Substitutions in a nanobody against a DUF6916 domain-containing protein

The target is a DUF6916 domain-containing protein from Skermanella stibiiresistens.

Target sequence: MGVMMICEVVEIDYFQKQIGNIFMAQIGMEQVELRLIRIKEEVRGPRSTRTPFTLTFANPRDDERLERGRYDLVSEEGRKFQEVNLAPQAVRGQIQTYVAFFR

Starting nanobody, numbered sequentially along the chain: QVQLVESGGGLVQAGGSLRLSCAASRRIISGYNMAWFRQAPGKEREFVAKITPFKGTTTYGDSVKGRFTISRDNAEYLVYLQMDSLKPEDTAVYYCAAASVFYSTITTETPAYWGQGTQVTVSS

Folding the sequences together gives this model.
């Protein structure tokens, strides 16, 4: 599954089935737990071949923080997603969240 | 901080059984691939068994398949290695290890955490 994931269209349908489930973000040799809590469809641009979407992840443990950057993610099912851009959102409560935009 | 602690090693006669335990934090036990490695005198450290965190899928080294069983107790934060039908060639220091779920294949370079090891000696 590894390298093929970069070349495949990543479909929103997969993630819709994963709401509430855990993804692990690779950090060096360690990992950070992210729970998928929200999916939002975005407005399709004139050059887009599909509707873009945004994933929102939460890290309720608050014991490890991600900087903005590219991360390899692995779902609970072992499906790998390489070079996912994660951007931390401003903290409004106790839980840090991160967004990933898929074109 | 000590992250993984093995216990249960000792001396056992060939054909006997022994159960090793590995204690770790909830974060490590519930989220990482947990594995056992072993190192016999004069040899390189080798993979013994792995268990995945979500599905509990197990994988074994060829030399122990059918004789050893890895299992996990998330409630007590333990990983076990049940070793049955022990042979003198199973004599080694056994190490607990934790590796990111990103790595499908676990080598001696993939674990983020290692235990200190526990000696298992199998007499003839």
């Amino acid at each position: 599954m590894g390298v093929m994931m970069i070349c495949e269209v990543v479909e929103i349908d997969y993630f819709q089935k994963q709401i509430g489930n855990i993804f692990m973000a690779q950090i060096g040799m360690e990992q950070v737990e992210l729970r998928l809590i929200r999916i939002k469809e975005e407005v399709r641009g004139p050059r887009s071949t599909r509707t873009p979407f945004t994933l929102t992840f939460a890290n309720p443990r608050d014991d490890e923080r991600l900087e903005r950057g590219r991360y390899d993610l692995v779902s609970e099912e072992g499906r790998k997603f390489q070079e996912v851009n994660l951007a931390p959102q401003a903290v409004r409560g106790q839980i840090q969240t991160y967004v990933a935009f898929f074109r | 901080q000590v992250q993984l602690v093995e216990s249960g090693g000792g001396l056992v006669q060939a054909g006997g059984s022994l159960r090793l335990s590995c204690a770790a934090s909830r974060r490590i036990i519930s989220g990482y691939n947990m594995a056992w490695f072993r190192q016999a005198p004069g040899k390189e450290r080798e993979f013994v068994a792995k268990i995945t965190p979500f599905k509990g899928t197990t994988t074994y080294g060829d030399s122990v398949k059918g004789r050893f069983t890895i299992s996990r107790d998330n409630a007590e934060y333990l990983v076990y290695l049940q070793m049955d039908s022990l042979k003198p060639e199973d004599t080694a220091v056994y190490y607990c290890a934790a590796a990111s779920v990103f790595y499908s294949t676990i080598t001696t370079e993939t674990p983020a955490y290692w235990g200190q090891g526990t000696q298992v000696t199998v007499s003839s």

Every structure here, and every gain, loss or lack of change in binding, is computed rather than measured.

For the mutant combining p.Val101Ile and p.Ala112Gly, the interface is predicted to bind far worse than in the starting nanobody, our first reference. In the reference's CDR3, Val101 rests against target Met24 and Val74 and makes a backbone hydrogen bond to target Gln31, while Ala112 rests on target Met29. Isoleucine adds a carbon, whereas glycine removes a side chain and loosens the backbone. The mutant has no reliable pose, and this pair alone cannot show which substitution is responsible.

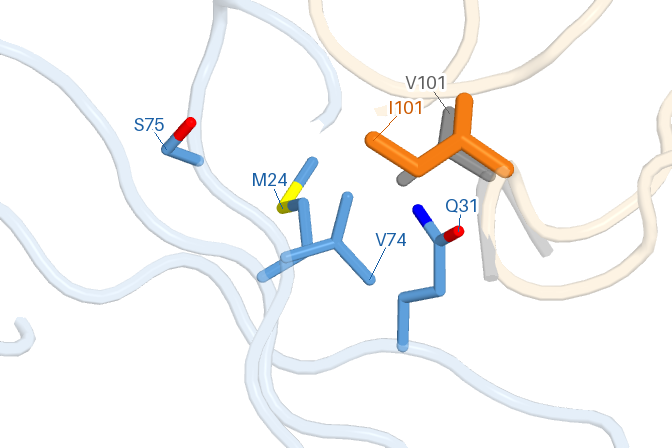
The p.Val101Ile substitution near target Met24, Gln31 and Val74, with the old side chain gray, the new one orange and target residues blue. Throughout, dashed lines are the polar contacts of just the one model drawn; the description keeps to bonds found in a majority of the models.

Next, p.Val101Asn: a far worse binder by prediction, with no dependable placement on the target. Asparagine puts a polar amide where valine meets target Met24 and Val74. These nonpolar side chains offer it no good hydrogen-bonding partners, which probably makes it costly to bury.

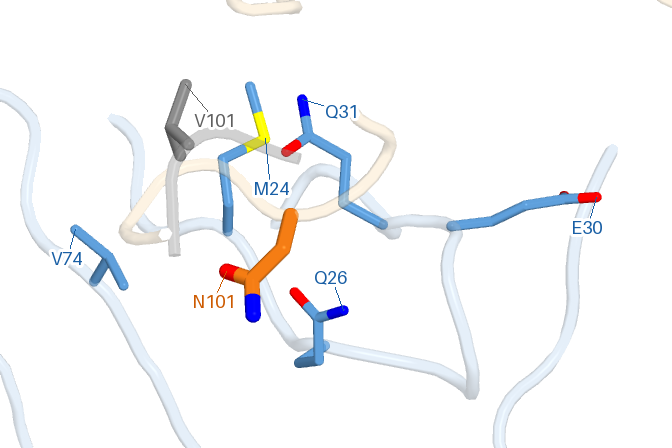
The p.Val101Asn mutant laid onto the reference pose, near target Met24, Gln31 and Val74.

If p.Val101Asp is made, binding is likely to be far poorer. The pose is again uncertain. Aspartate brings a full negative charge to the same hydrophobic patch, and stripping water from a charge without a compensating partner is a plausible obstacle.

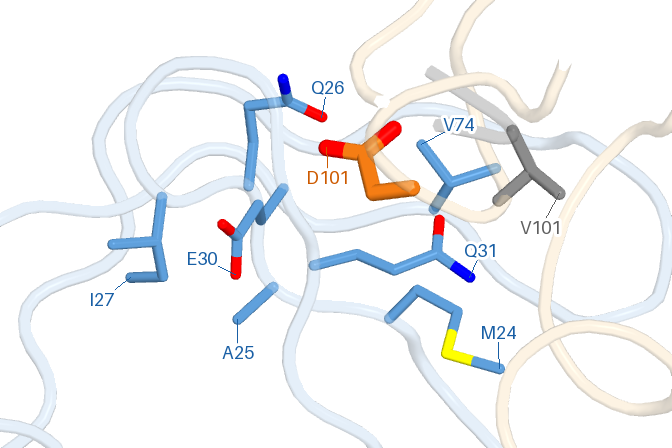
The p.Val101Asp mutant laid onto the reference pose, near target Met24, Glu30 and Val74.

For p.Ser104Gly with p.Thr110Asn, the predicted verdict is a severely impaired binder. In the reference, these CDR3 residues only graze the target, Ser104 at Lys80 and Thr110 at Met29. Such slight contacts do not explain why the mutant lacks a credible pose. A change in loop shape is possible, but neither substitution can be singled out.

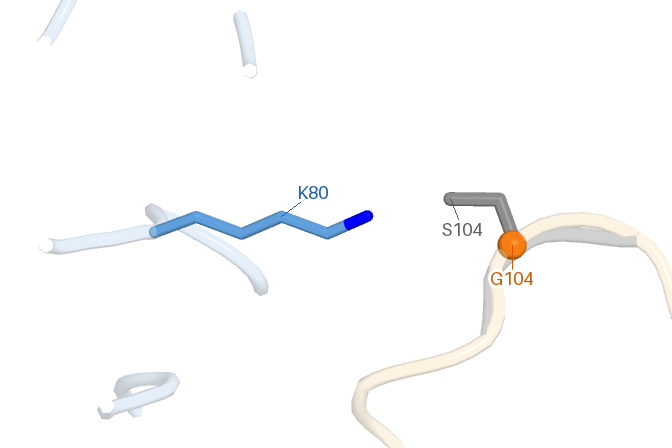
The p.Ser104Gly substitution laid onto the reference pose, near target Lys80.

With p.Ser100Ala and p.Thr110Pro, binding probably deteriorates sharply, and no trustworthy pose emerges. Ser100 in CDR3 hydrogen-bonds to target Gln26 and Gln31, and alanine lacks its hydroxyl. Proline restricts the backbone where Thr110 brushes target Met29. Either change could be the cause.

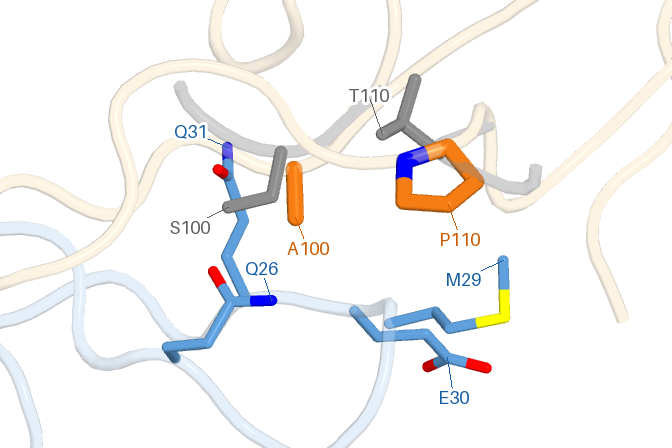
The p.Ser100Ala and p.Thr110Pro substitutions laid onto the reference pose, near target Gln26, Met29 and Gln31.

For the p.Tyr32Phe mutant, the interface is predicted to bind far worse. Tyr32 in CDR1 lies against target Glu30 and Gln31 and hydrogen-bonds to the backbone of the latter. Phenylalanine keeps the ring and removes only the hydroxyl, yet the model cannot place this mutant with confidence. That suggests the hydroxyl helps hold the nanobody in position.

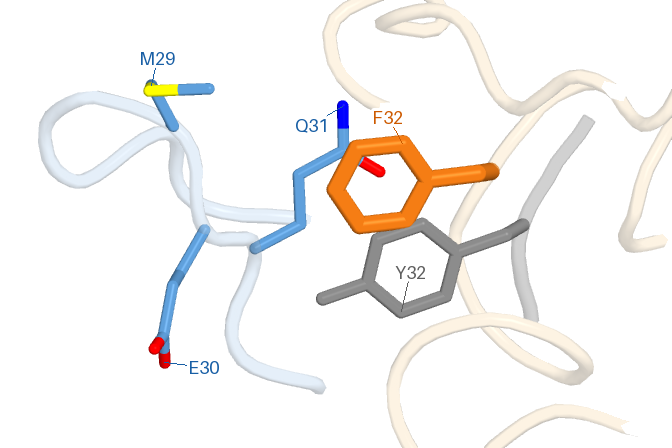
The p.Tyr32Phe substitution near target Met29, Glu30 and Gln31.

Now p.Val101Ile alone: a far better binder by prediction. Ile101 retains valine's contacts with target Met24 and Val74 and its backbone hydrogen bond to target Gln31, while the neighbouring Ser100 gains packing against that glutamine. The extra carbon probably fills the hydrophobic patch more fully while preserving valine's branched shape. This also points to p.Ala112Gly, alone or in combination, as the trouble in the first mutant. The Ile101 design becomes the reference.

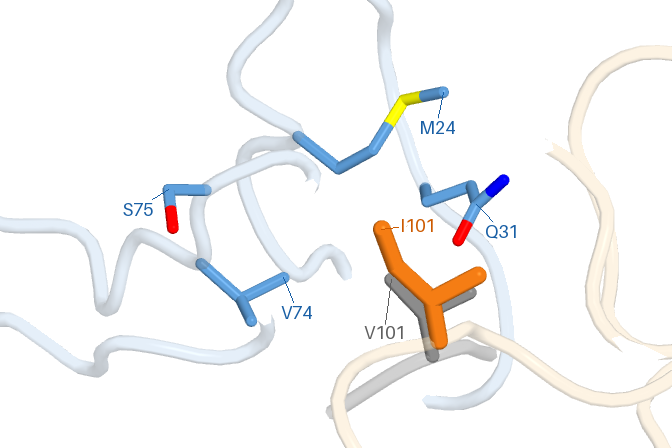
The p.Val101Ile substitution near target Met24, Gln31, Val74 and Ser75.

If p.Tyr32Gly is made in this new reference, binding is likely to be far poorer. Tyr32 still lies against target Gln31 and hydrogen-bonds to its backbone. Glycine offers neither ring nor hydroxyl and makes CDR1 more flexible, any of which could explain the absence of a reliable pose.

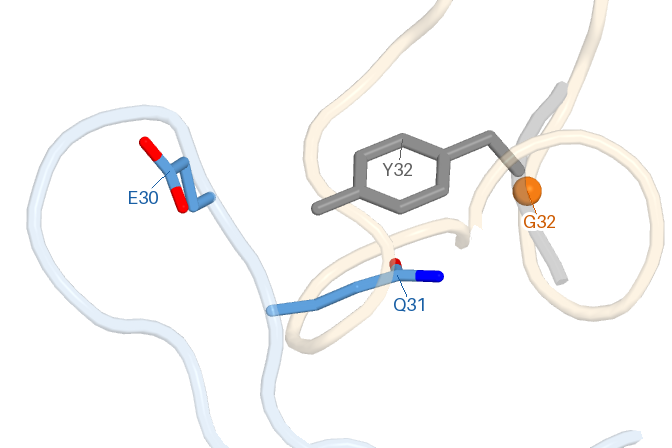
The p.Tyr32Gly mutant laid onto the reference pose, near target Glu30 and Gln31.

For p.Tyr103Phe with p.Ser104Asp, the predicted verdict is an improved binder. In CDR3, Tyr103 only skims target Gln26, Gly28 and Met29, and Ser104 has no consistent contact. Afterwards, Phe103 settles against target Met29, a natural partner for a nonpolar ring, and Asp104 forms a salt bridge with target Lys80. Both contacts look favorable, but this mutant cannot divide the credit. Both substitutions join Ile101 in the reference.

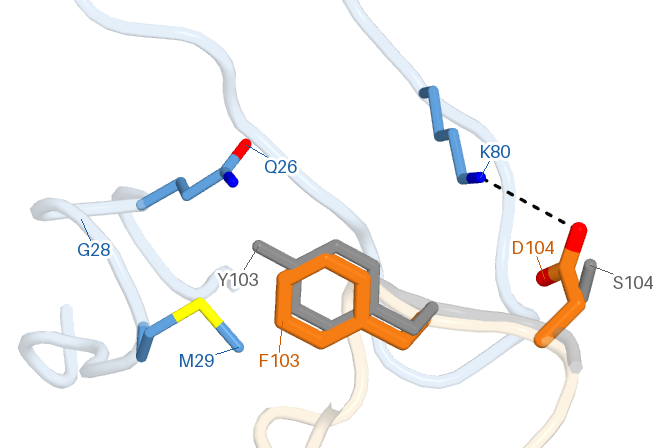
The p.Tyr103Phe and p.Ser104Asp substitutions near target Gln26, Met29 and Lys80.

With p.Ser100Tyr, binding probably deteriorates greatly, and the placement becomes uncertain. The nanobody's small Ser100 both touches and hydrogen-bonds to target Gln31. Tyrosine also has a hydroxyl, but carries it at the end of a large ring that likely cannot fit the same space.

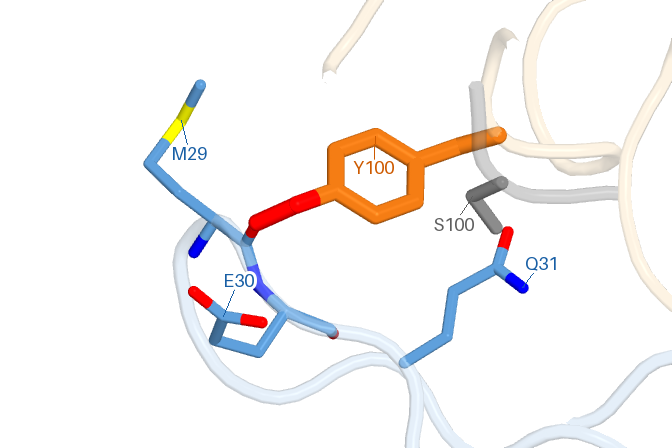
The p.Ser100Tyr substitution near target Met29, Glu30 and Gln31.

For the p.Arg27Asn mutant, the interface is predicted to bind worse. Arg27 in CDR1 forms a salt bridge with Glu64 in a target loop. The shorter, neutral asparagine gives this up and makes a backbone hydrogen bond with target Arg61, apparently too little to replace the charge pair.

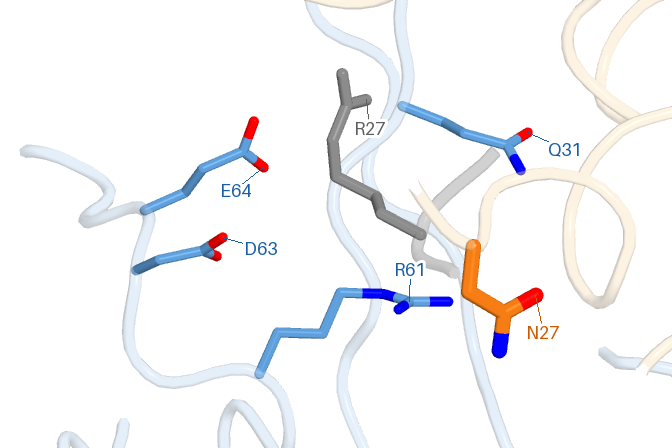
The p.Arg27Asn substitution near target Arg61, Asp63 and Glu64.

Next, p.Ile101Phe with p.Asp104Tyr: a far worse binder by prediction, without a dependable pose. One ring replaces the isoleucine fitted against target Met24 and Val74, and the other replaces the aspartate paired with target Lys80. Crowding at the hydrophobic patch is plausible, but the two effects cannot be separated.

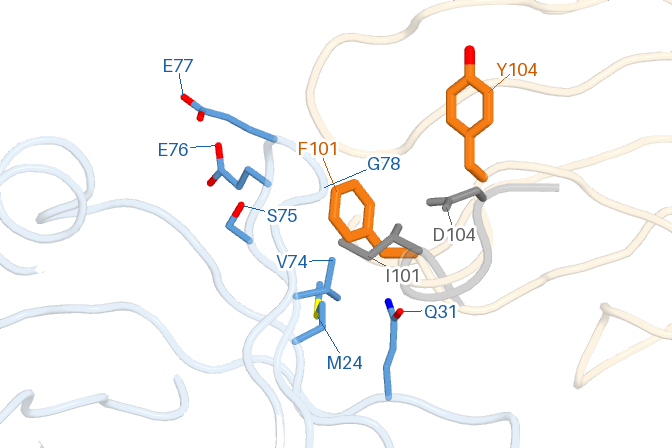
The p.Ile101Phe and p.Asp104Tyr substitutions laid onto the reference pose, near target Met24, Val74 and Glu76.

If p.Tyr113Arg is made, binding is likely to be poorer. Tyr113 in CDR3 rests on target Glu30 and hydrogen-bonds to it, and arginine replaces these contacts with a salt bridge. Elsewhere, the nanobody's Tyr32 gains a hydrogen bond to target Glu30. Its Phe102 picks up target Met24 and Ala25 but loses both packing and a backbone hydrogen bond with target Lys80. The new charge pair seems not to pay for the lost ring and this rearrangement.

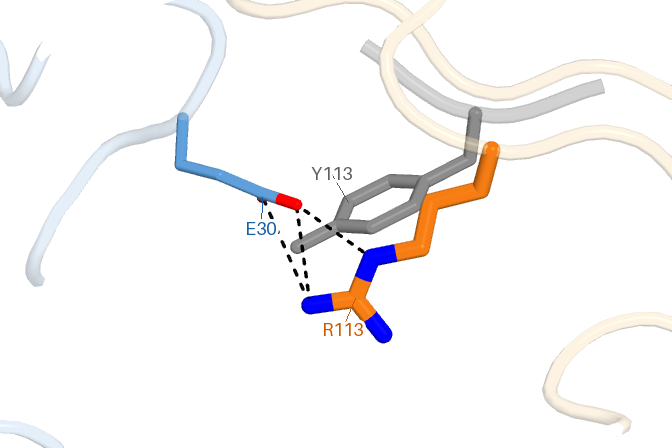
The p.Tyr113Arg substitution beside target Glu30.

For p.Phe54Leu with p.Phe103Trp, the predicted verdict is a severely impaired binder. Phe54 in CDR2 covers target Ile22, Met24 and Glu76, while Phe103 lies on target Met29. Leucine may cover too little, or tryptophan may be too bulky. With two changes and no credible pose, the cause stays open.

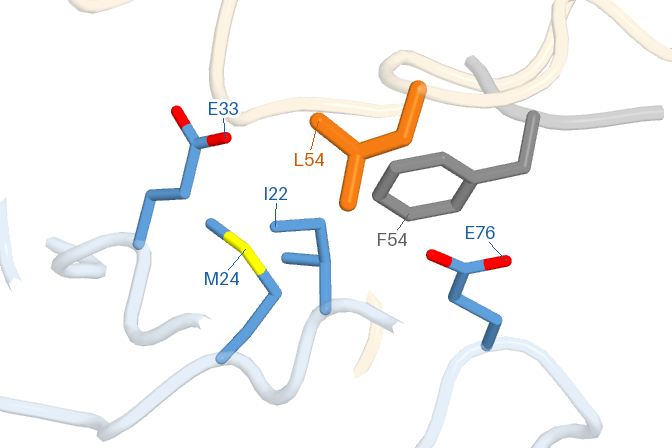
The p.Phe54Leu substitution near target Ile22, Met24 and Glu76.

With p.Tyr32Phe, now made in the reference carrying Ile101, Phe103 and Asp104, binding probably deteriorates sharply. This time a pose is available: Phe32 still lies against target Gln31, but the hydrogen bond to its backbone is gone. The nanobody's Arg27 gains a salt bridge with target Glu30, while its Ala112 loses contact with that residue. The same predicted loss in two backgrounds argues that the tyrosine hydroxyl matters.

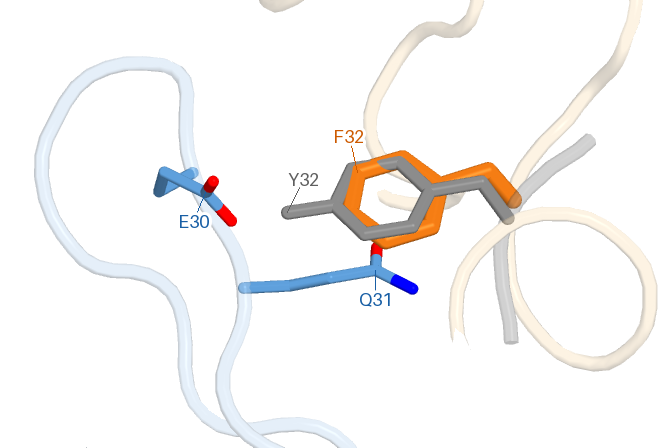
The p.Tyr32Phe substitution near target Glu30 and Gln31.

For the mutant combining p.Phe102Tyr and p.Phe103Leu, the interface is predicted to bind worse. Phe102 in CDR3 sits against target Gln26, Asp72, Val74 and Lys80, with a backbone hydrogen bond to the lysine. Tyr102 keeps all of this and adds target Leu73. Leu103, however, only grazes target Gln26 and Met29, where Phe103 sat firmly on the methionine. That lost packing is the visible suspect, although a cost from the new hydroxyl cannot be excluded.

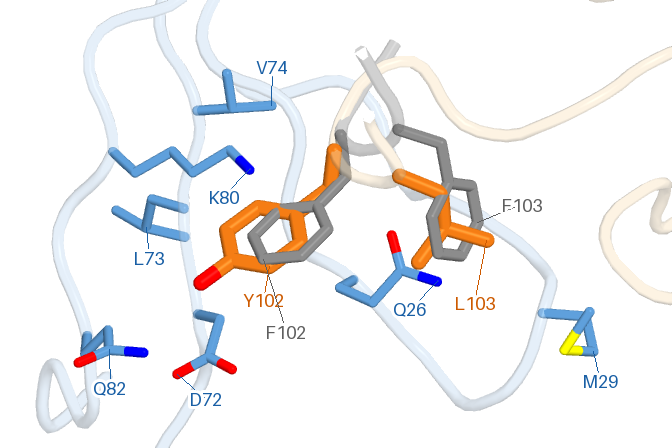
The p.Phe102Tyr and p.Phe103Leu substitutions near target Gln26, Met29, Asp72, Val74 and Lys80.

Then p.Phe54Tyr: a far worse binder by prediction. Tyr54 keeps the contact with target Glu76 but loses those that Phe54 makes with target Ile22 and Met24. The added hydroxyl probably displaces the ring from these nonpolar side chains. Compare nanobody position 32, where the predictions favor the hydroxyl: its value depends on the surroundings.

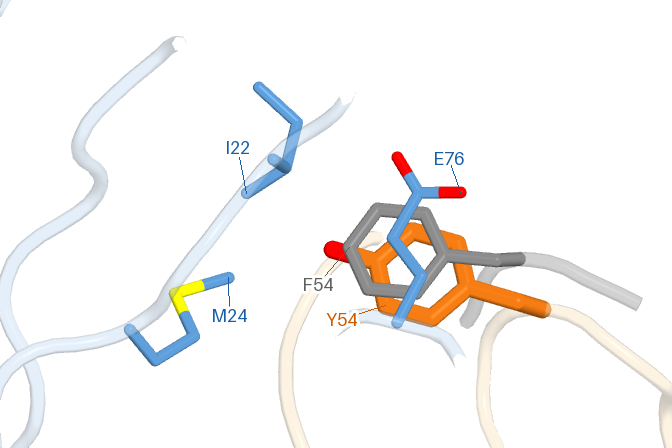
The p.Phe54Tyr substitution near target Ile22, Met24 and Glu76.

If p.Asp104Asn is made, binding is likely to be comparable, and the reference keeps Asp104. The neutral asparagine loses the salt bridge and only brushes target Lys80. That charge pair therefore seems to add little, perhaps because water competes for both partners. This hints that Phe103 supplied much of the earlier joint gain, though p.Tyr103Phe was never tried alone.

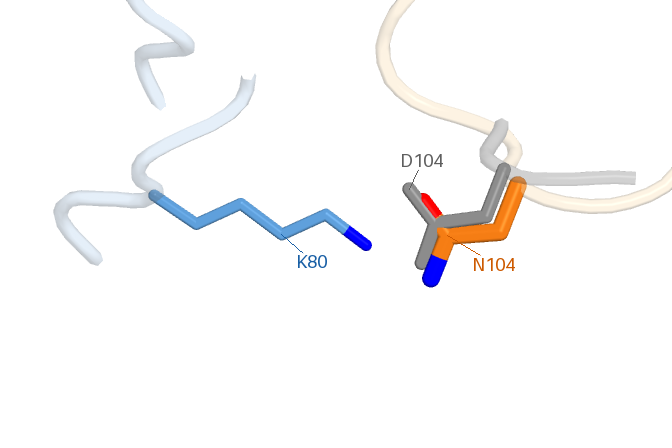
The p.Asp104Asn substitution beside target Lys80.

The best design overall carries p.Val101Ile, p.Tyr103Phe and p.Ser104Asp. It is predicted to bind far better than the starting nanobody, with a confidently modelled interface.

Final sequence: QVQLVESGGGLVQAGGSLRLSCAASRRIISGYNMAWFRQAPGKEREFVAKITPFKGTTTYGDSVKGRFTISRDNAEYLVYLQMDSLKPEDTAVYYCAAASIFFDTITTETPAYWGQGTQVTVSS

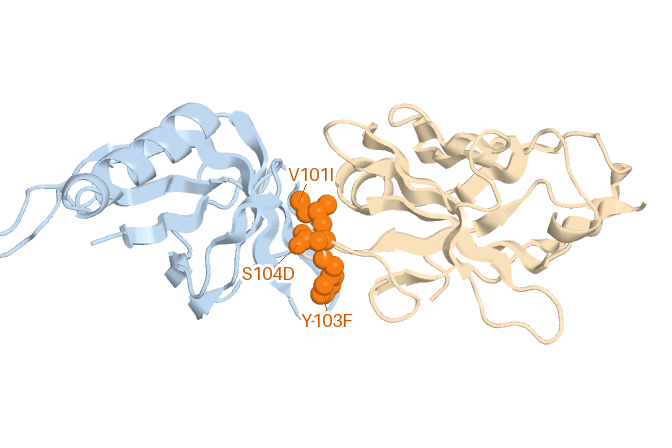
The whole final complex, with the target pale blue, the nanobody pale orange and side chains that differ from the start shown as orange spheres.

The predictions favor a binder that covers the target's Ile22, Met24 and Val74 with well-fitted nonpolar side chains: isoleucine at nanobody position 101 and phenylalanine at 54. Phe102 extends the interface toward target Gln26, Asp72 and Lys80, while Phe103 and Ala112 cover target Met29, although these three positions were changed only in paired substitutions.

The favored polar contacts centre on target Gln31, which hydrogen-bonds with the nanobody's Tyr32, its small Ser100 and the backbones of its Gly31 and Ile101. Target Glu30 is better served by tyrosine than arginine at nanobody position 113, and target Glu64 by arginine than asparagine at 27. At nanobody position 104, aspartate and asparagine do about equally well.

In the binder, the predictions argue against polar or charged side chains at 101, an added hydroxyl at 54, a missing one at 32 and a bulky ring at 100. More tentatively, they discourage glycine at 112. A new salt bridge is no guarantee of better predicted binding, especially when it displaces existing packing and hydrogen bonds.